Changing a minibinder against a CENP-V/GFA domain, round by round

The target, from a CENP-V/GFA domain-containing protein of Pseudomonadota: MITGKCYCGAISYELQSAPVKSGICTCQDCQRLTGGTAWPFMAVLKEALLIHGTVKEFTRSAASGKHIHVGFCDTCGSTVFGRPERWPHLTIVGASSLDDKSLFYPEVQVWSSEAPEWMPFLSAVPQFDKDAS

The starting binder, a 77-residue minibinder: LPFAKTERRMRDPEIQAELARLIAEIKAKGLYDSFNSATEAFNYIKSTRPELSDDDIGVLVILHFRDRLDNAPGDNI

In silico complex, binder last:
């Protein structure tokens, strides 16, 4: 059984089936919503995702005019999922919230054209196992 | 179903052959885009393929929606 939670633990979930598809989104909206340069995601069957706790939602429009309902924790601010109206049978869960992130197997990157130009630069800067100091 | 076991079964050649038959059937019937939930797809497959186990039908449901997602027009997950 695959489990995950928001930062504070007020929202937790169980995924009861394999994801339909897993990948990494580098679109500008995902960057702003999550505060990261990329959003690792799992497109899962909505009915295979059991959520505990209260998820607050807001609605955004995609460029096409279709809506996406974004679920987040209003205690700690973590974005947990997106629910695009185009795919009513799917919930798009952020893999950063998995308890065991080794269970994430991305197979695609979407919106690579919007990835920060410096994203590949990470291999060219000093790396530290912990804080630099 | 263990997550890793389900992923292996998704690549099983017999499951893939059944998926191909399912996709051809529902396209011919005009049903390819008609399921709006996993339950709807499950019930259809169960009623039309009663010899399949519930676990195999569950795998086919995932693969059907994957196929629909992979073949949709536009830039969407």
């Amino acid at each position: 059984m695959i489990t995950g939670k928001c930062y504070c633990g007020a929202i937790s979930y169980e995924l009861q089936s394999a994801p339909v598809k897993s990948g990494i989104c580098t679109c500008q909206d995902c960057q702003r919503l999550t505060g990261g340069t990329a959003w690792p995601f799992m497109a899962v069957l909505k009915e295979a995702l059991l959520i505990h706790g209260t998820v607050k939602e807001f609605t955004r429009s995609a460029a096409s005019g279709k809506h996406i309902h974004v679920g987040f924790c209003d205690t700690c601010g973590s974005t947990v999922f997106g629910r695009p109206e185009r795919w009513p049978h799917l919930t798009i869960v952020g893999a950063s919230s998995l308890d065991d992130k080794s269970l994430f197997y991305p197979e695609v990157q979407v919106w690579s054209s919007e990835a920060p130009e410096w994203m590949p630069f990470l291999s060219a800067v000093p790396q530290f196992d912990k804080d630099a100091s | 179903l263990p997550f890793a076991k389900t992923e292996r079964r998704m690549r099983d050649p017999e499951i893939q052959a059944e998926l191909a038959r399912l996709i051809a059937e529902i396209k011919a019937k005009g049903l390819y885009d008609s399921f709006n939930s996993a339950t709807e797809a499950f019930n259809y497959i169960k009623s039309t393929r009663p010899e399949l186990s519930d676990d195999d039908i569950g795998v086919l449901v995932i693969l059907h929606f994957r196929d629909r997602l992979d073949n949709a027009p536009g830039d969407n997950i």

The site centres on the target's strands, which offer the greasy side chains of Val20, Phe41, Leu45 and Ile92 along with the charged Lys21. Loops add Ala18 and the stretch from Arg86 to His89. The binder meets this surface with both ends of its chain and with its helices, especially the fourth.

All structures and binding outcomes here are computed, and none has been checked by experiment. Each round alters the incumbent, the best design so far, and is compared with it.

Round 1 puts tryptophan in place of the binder's Leu69, which rests against the target's Lys21 and Trp87 from the fourth helix. The predicted interaction suffers badly. The variant has no reliable placement on the target, perhaps because the larger ring cannot be accommodated in this design.

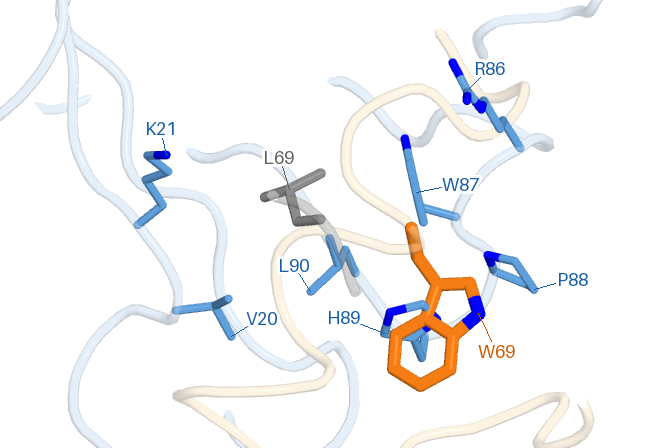
Tryptophan (orange) in place of Leu69 (gray), overlaid on the earlier pose, with target residues including Lys21 and Trp87 in blue. The close-ups each come from a single predicted structure, whose polar contacts are dashed; some don't hold up in repeat predictions, and the text doesn't count them.

Round 2 puts valine in place of Ile77, the binder's last residue, which touches the target's Phe41 and Ile92. The result is predicted to be a far weaker binder, with no dependable bound structure. Valine is just one carbon smaller, so the tail may need the full reach of isoleucine.

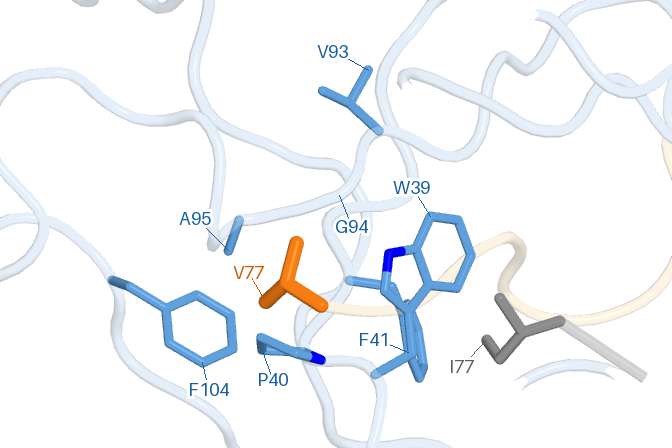
Valine in place of Ile77, overlaid on the earlier pose, near the target's Trp39 and Phe41.

Round 3 puts threonine in place of the binder's Asn36, a loop residue lying against the target's Pro88. This seems to diminish predicted affinity greatly, and the placement becomes uncertain. One light contact hardly explains so much; branched threonine may suit the loop's backbone less well than asparagine.

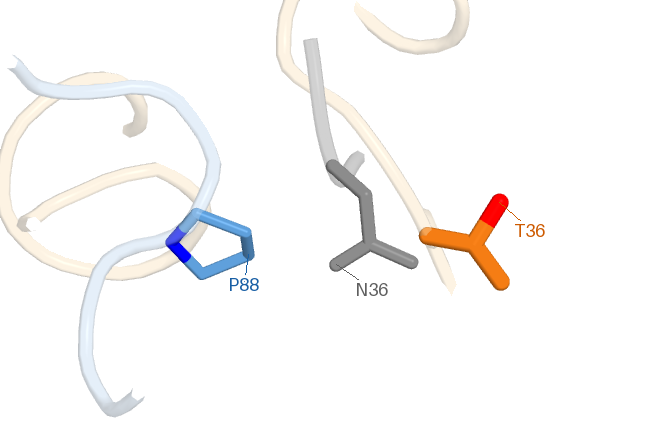
Threonine in place of Asn36, overlaid on the earlier pose, beside the target's Pro88.

Round 4 puts leucine in place of Ile15 and glutamate in place of Phe65. The binder's Ile15, in the second helix, has no lasting contact with the target, while Phe65, in the fourth, covers the target's Val20, Leu45 and His89. With this pair, predicted affinity falls. Leu15 stays off the interface, and Glu65 keeps the same neighbours. Elsewhere the binder gains contacts with His89 and Arg86 but loses Pro88. A charge on a greasy patch is a plausible cost, though the two changes cannot be separated.

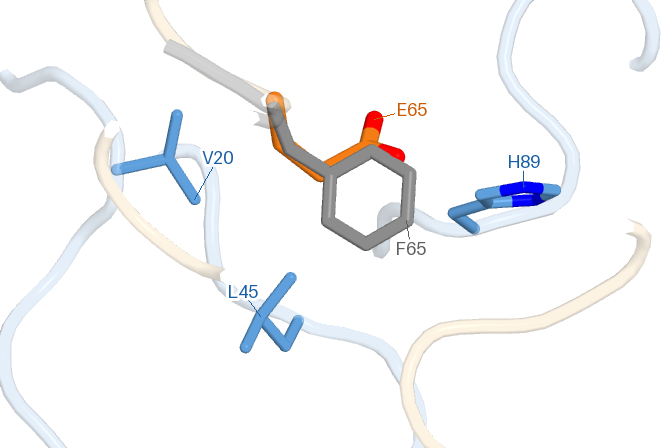
Glutamate in place of Phe65, with the target's Val20, Leu45 and His89.

Round 5 puts glutamate in place of the binder's Phe3, whose loop lays it across the target's Ile2, Ser17, Ala18 and Pro19. For predicted binding, this is severely detrimental. No credible complex emerges, probably because a carboxylate prefers water to the largely nonpolar surface that the ring covers.

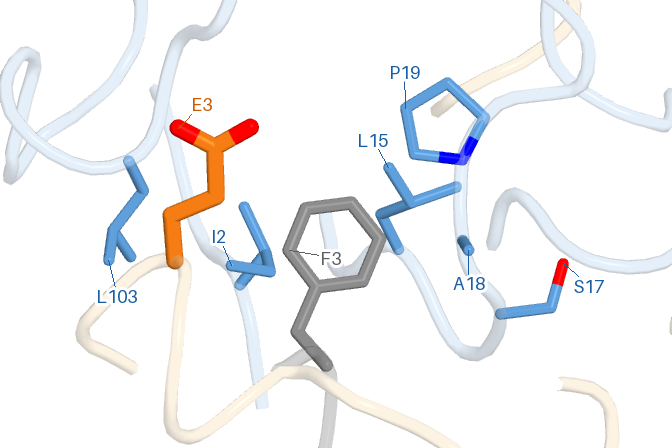
Glutamate in place of Phe3, overlaid on the earlier pose, near the target's Ile2, Ala18 and Pro19.

Round 6 puts glutamate in place of the binder's Ile77, the tail's contact with the target's Phe41 and Ile92. The modelled interaction suffers heavily, leaving no trustworthy bound arrangement. Taken with the valine result, this suggests that the position needs both enough bulk and a hydrophobic character.

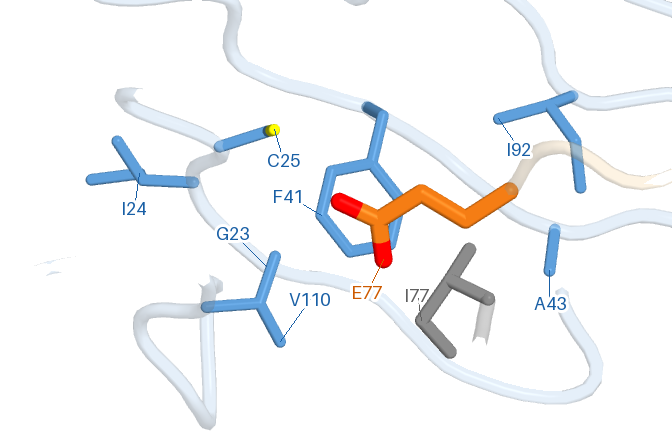
Glutamate in place of Ile77, overlaid on the earlier pose, near the target's Cys25, Phe41 and Ile92.

Round 7 puts tyrosine in place of Glu7, which only grazes the target's Ala18 and Tyr105 from the binder's first helix. Swap it in and the design ends up a stronger predicted binder, becoming the incumbent. Tyr7 settles against Ala18. Nearby, the binder's Pro2 picks up the target's Ile2 and Leu103, and Phe3 picks up Gln16, although Ile77 loses Ile92. The ring probably offers Ala18 a better nonpolar surface and helps seat the start of the chain.

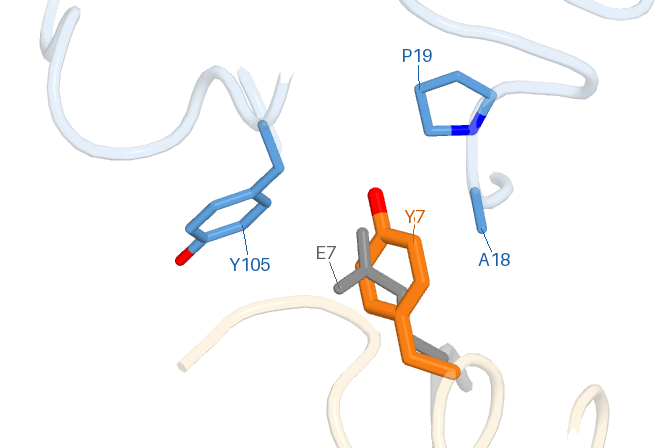
Tyrosine in place of Glu7, with the target's Ala18, Pro19 and Tyr105.

Round 8 puts tryptophan in place of the binder's Leu69, now with Tyr7 present and the leucine touching the target's Lys21, Trp87 and Leu90. It appears to diminish computed affinity sharply, and the variant cannot be placed with confidence. Evidently Tyr7 alone does not let this design accept the ring.

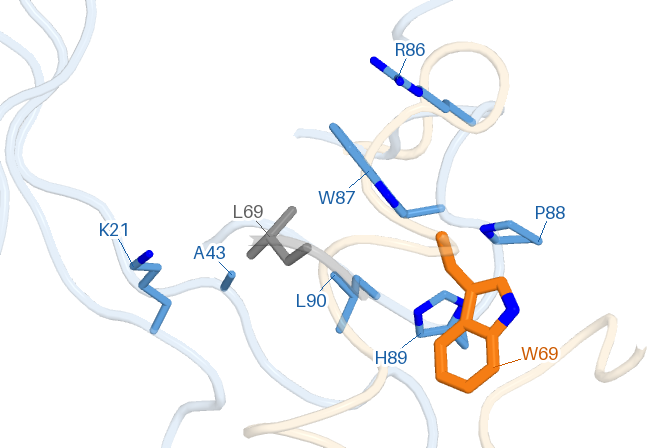
Tryptophan in place of Leu69, overlaid on the earlier pose, near the target's Lys21, Trp87 and Leu90.

Round 9 puts phenylalanine in place of His64 and methionine in place of Phe65, both in the binder's fourth helix. His64 makes no consistent target contact, and Phe65 now touches the target's Leu45 and His89. With these changes, predicted affinity rises, and both pass into the incumbent. Met65 keeps those partners and reaches Val20, while Phe64 stays off the interface. Flexible methionine may fit the patch better, or Phe64 may steady the binder itself; the credit cannot be divided.

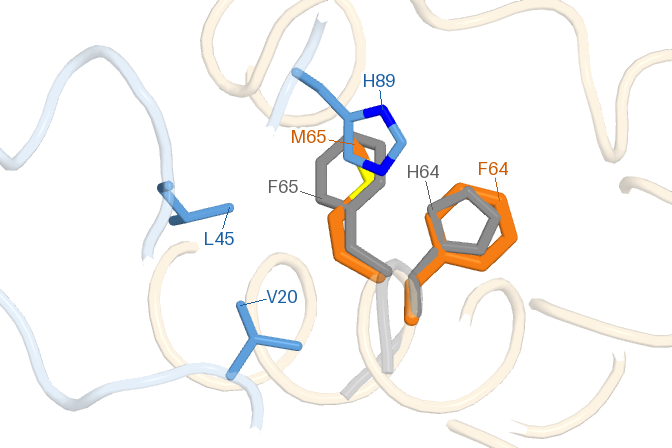
Methionine in place of Phe65 and phenylalanine in place of His64, with the target's Val20, Leu45 and His89.

Round 10 puts serine in place of the binder's Met65, which spans the target's Val20, Leu45 and His89, and lysine in place of Gly74, a loop residue that brushes the target's Arg86. As far as predicted binding goes, the pair is about neutral, and the incumbent stands. Ser65 retains only Val20, and Lys74 still just skims Arg86. The binder's Val61 now meets Leu45 and its Arg68 meets Trp87, while Leu69 loses Lys21. Neighbours may be compensating, so a large side chain at 65 does not look essential.

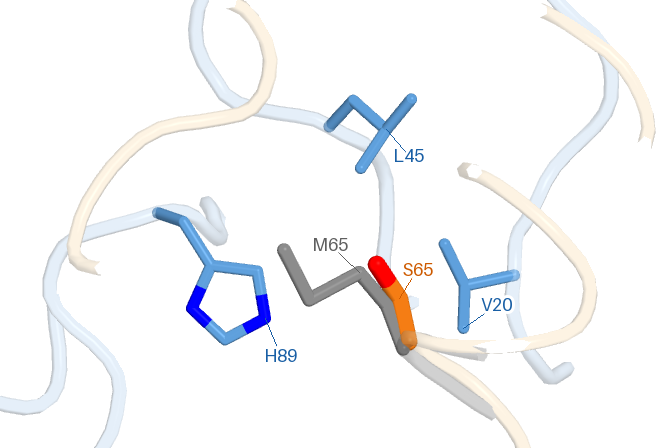
Serine in place of Met65, with the target's Val20, Leu45 and His89.

Round 11 puts alanine in place of the binder's Ser37, a loop residue in marginal contact with the target's Glu47 and His89. The predicted interaction suffers. Ala37 is just as marginal; the binder's Thr39 leans on Glu47, and its Asp75 loses a salt bridge to Arg86. These contacts give no clear explanation, though the serine hydroxyl might help organise the start of the third helix.

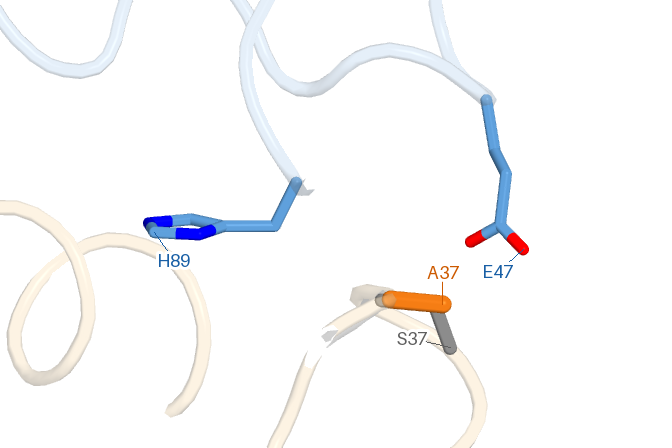
Alanine in place of Ser37, with the target's Glu47 and His89.

Round 12 puts tyrosine in place of the binder's Arg66. From the fourth helix, this arginine lies against the target's Val20, hydrogen-bonds to its backbone and forms a salt bridge with Glu107, despite the like charge of Lys21 nearby. The variant is expected to be a much weaker binder, and its position on the target is unresolved. Tyrosine cannot make the salt bridge and is unlikely to reproduce the hydrogen bond's geometry.

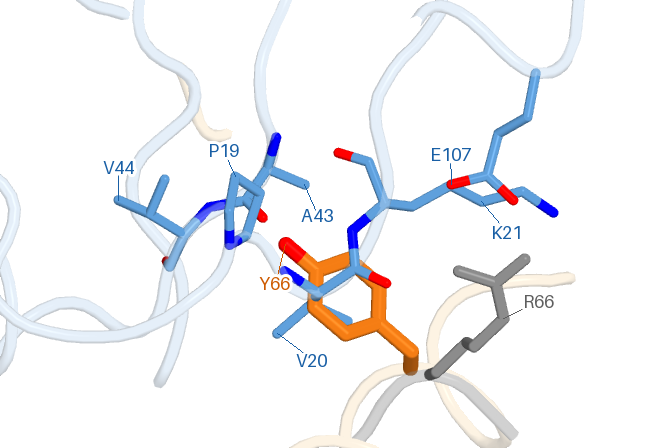
Tyrosine in place of Arg66, overlaid on the earlier pose, near the target's Val20, Lys21 and Glu107.

Round 13 puts glycine in place of Asp70 and lysine in place of Asn76. The binder's Asp70, in the fourth helix, forms a salt bridge with the target's Lys21. Asn76, in the tail, touches the target's Cys27, Ala63 and Trp111, and hydrogen-bonds to Asp29 and the Ala63 backbone. Together the changes seem to lower predicted affinity. Gly70 has no stable target contact, while Lys76 keeps Cys27 and Trp111 and trades the hydrogen bonds for a salt bridge with Glu114. Arg66 is no longer close to Lys21. The lost polar contacts probably outweigh these gains, but either change could be responsible.

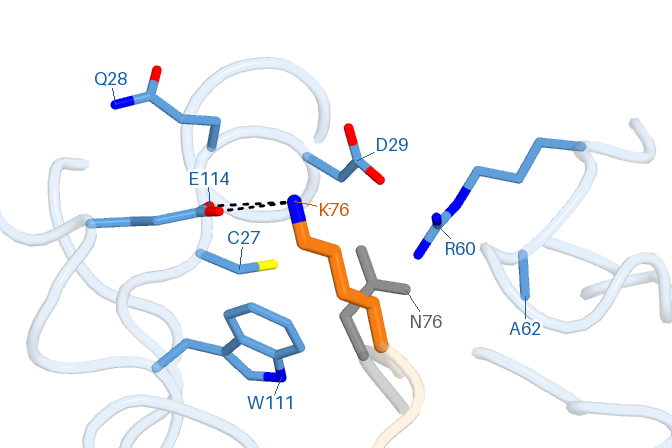
Lysine in place of Asn76, with the target's Cys27, Asp29, Trp111 and Glu114.

Round 14 puts tryptophan in place of the binder's Leu69, which touches the target's Lys21, Trp87 and Leu90 in a design now carrying Tyr7, Phe64 and Met65. With tryptophan, predicted affinity rises, and this variant becomes the incumbent. The ring keeps the leucine's partners and extends to Phe41, Ala43 and Ile92 on the target's strands. Filling this hydrophobic pocket apparently outweighs the contacts lost elsewhere: the binder's Ile62 with Val20, Asn76 with Cys27, and the salt bridge from Asp75 to Arg86.

Only positions 64 and 65 distinguish this variant from that of round 8. One or both may let the helix sit so that the ring fits. A change rejected in one setting can deserve another try once its neighbours differ.

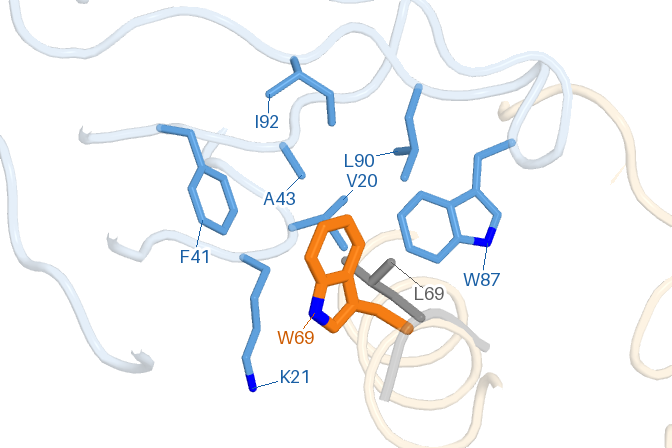
Tryptophan in place of Leu69, with the target's Lys21, Phe41, Ala43, Trp87, Leu90 and Ile92.

Round 15 puts tryptophan in place of the binder's Arg66, still engaged with the target's Val20 and Glu107 and close to Lys21. The change is highly detrimental to predicted binding, and no convincing complex is found. As with tyrosine, aromatic bulk seems a poor substitute for arginine's charge and hydrogen bonding.

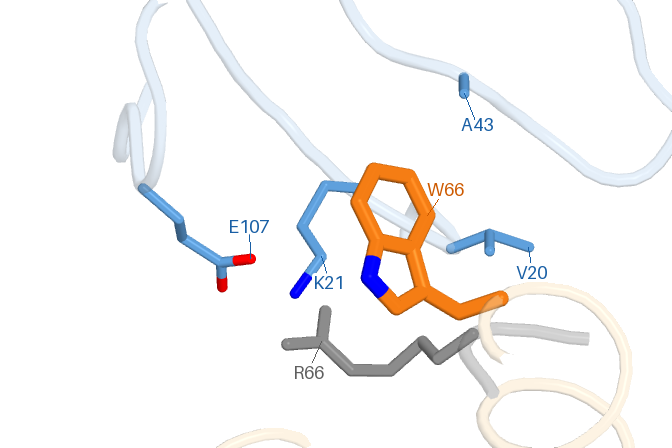
Tryptophan in place of Arg66, overlaid on the earlier pose, near the target's Val20, Lys21 and Glu107.

Round 16 puts glutamate in place of the binder's Asp70, the salt-bridge partner of the target's Lys21. The computed interaction suffers. The bridge survives, and the backbone of Ile77 gains a hydrogen bond to the target's Arg60, but Trp69 loses Ala43, Leu90 and Ile92. The longer acid may shift the helix and draw the ring partly out of its pocket.

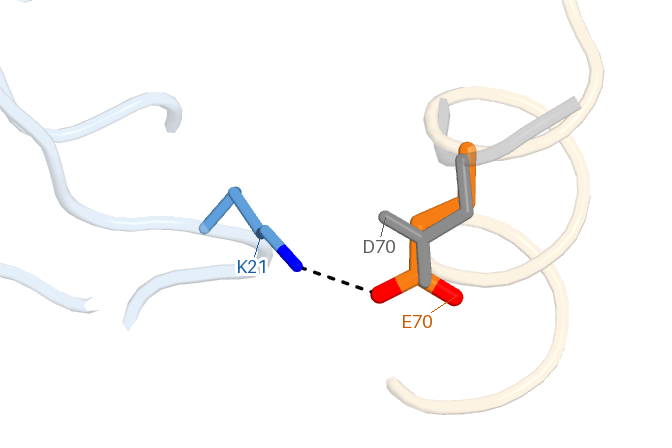
Glutamate in place of Asp70, with the target's Lys21.

The best design overall is that of round 14, carrying Tyr7, Phe64, Met65 and Trp69. It is predicted to bind far better than the starting design, and its interface is modelled with confidence.

Its sequence is: LPFAKTYRRMRDPEIQAELARLIAEIKAKGLYDSFNSATEAFNYIKSTRPELSDDDIGVLVILFMRDRWDNAPGDNI

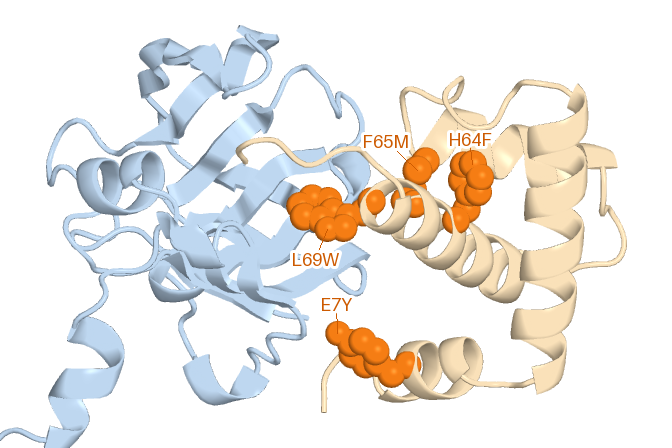
The final complex, with the target in pale blue, the binder in pale orange and the side chains that differ from the start as orange spheres.

For this target, the predictions favor nonpolar cover at both ends of the binder and in its fourth helix. Phe3 and Tyr7 lay aromatic rings on the target's surface around Ala18, and Ile77 ends up against the target's Cys25, Trp39 and Phe41. Trp69 fills the pocket between the target's strands and Trp87, but is favored only in the design carrying Phe64 and Met65. Position 65 itself looks more forgiving.

The favored polar contacts are more particular: arginine at 66 for the target's Val20 backbone and Glu107, and the short aspartate at 70 for Lys21. The binder's Asn36 and Ser37 are best retained, and probably Asn76 too. The predictions argue against glutamate at 3, 70 or 77, and possibly at 65, against shortening Ile77 to valine, and against trading Arg66 for an aromatic ring.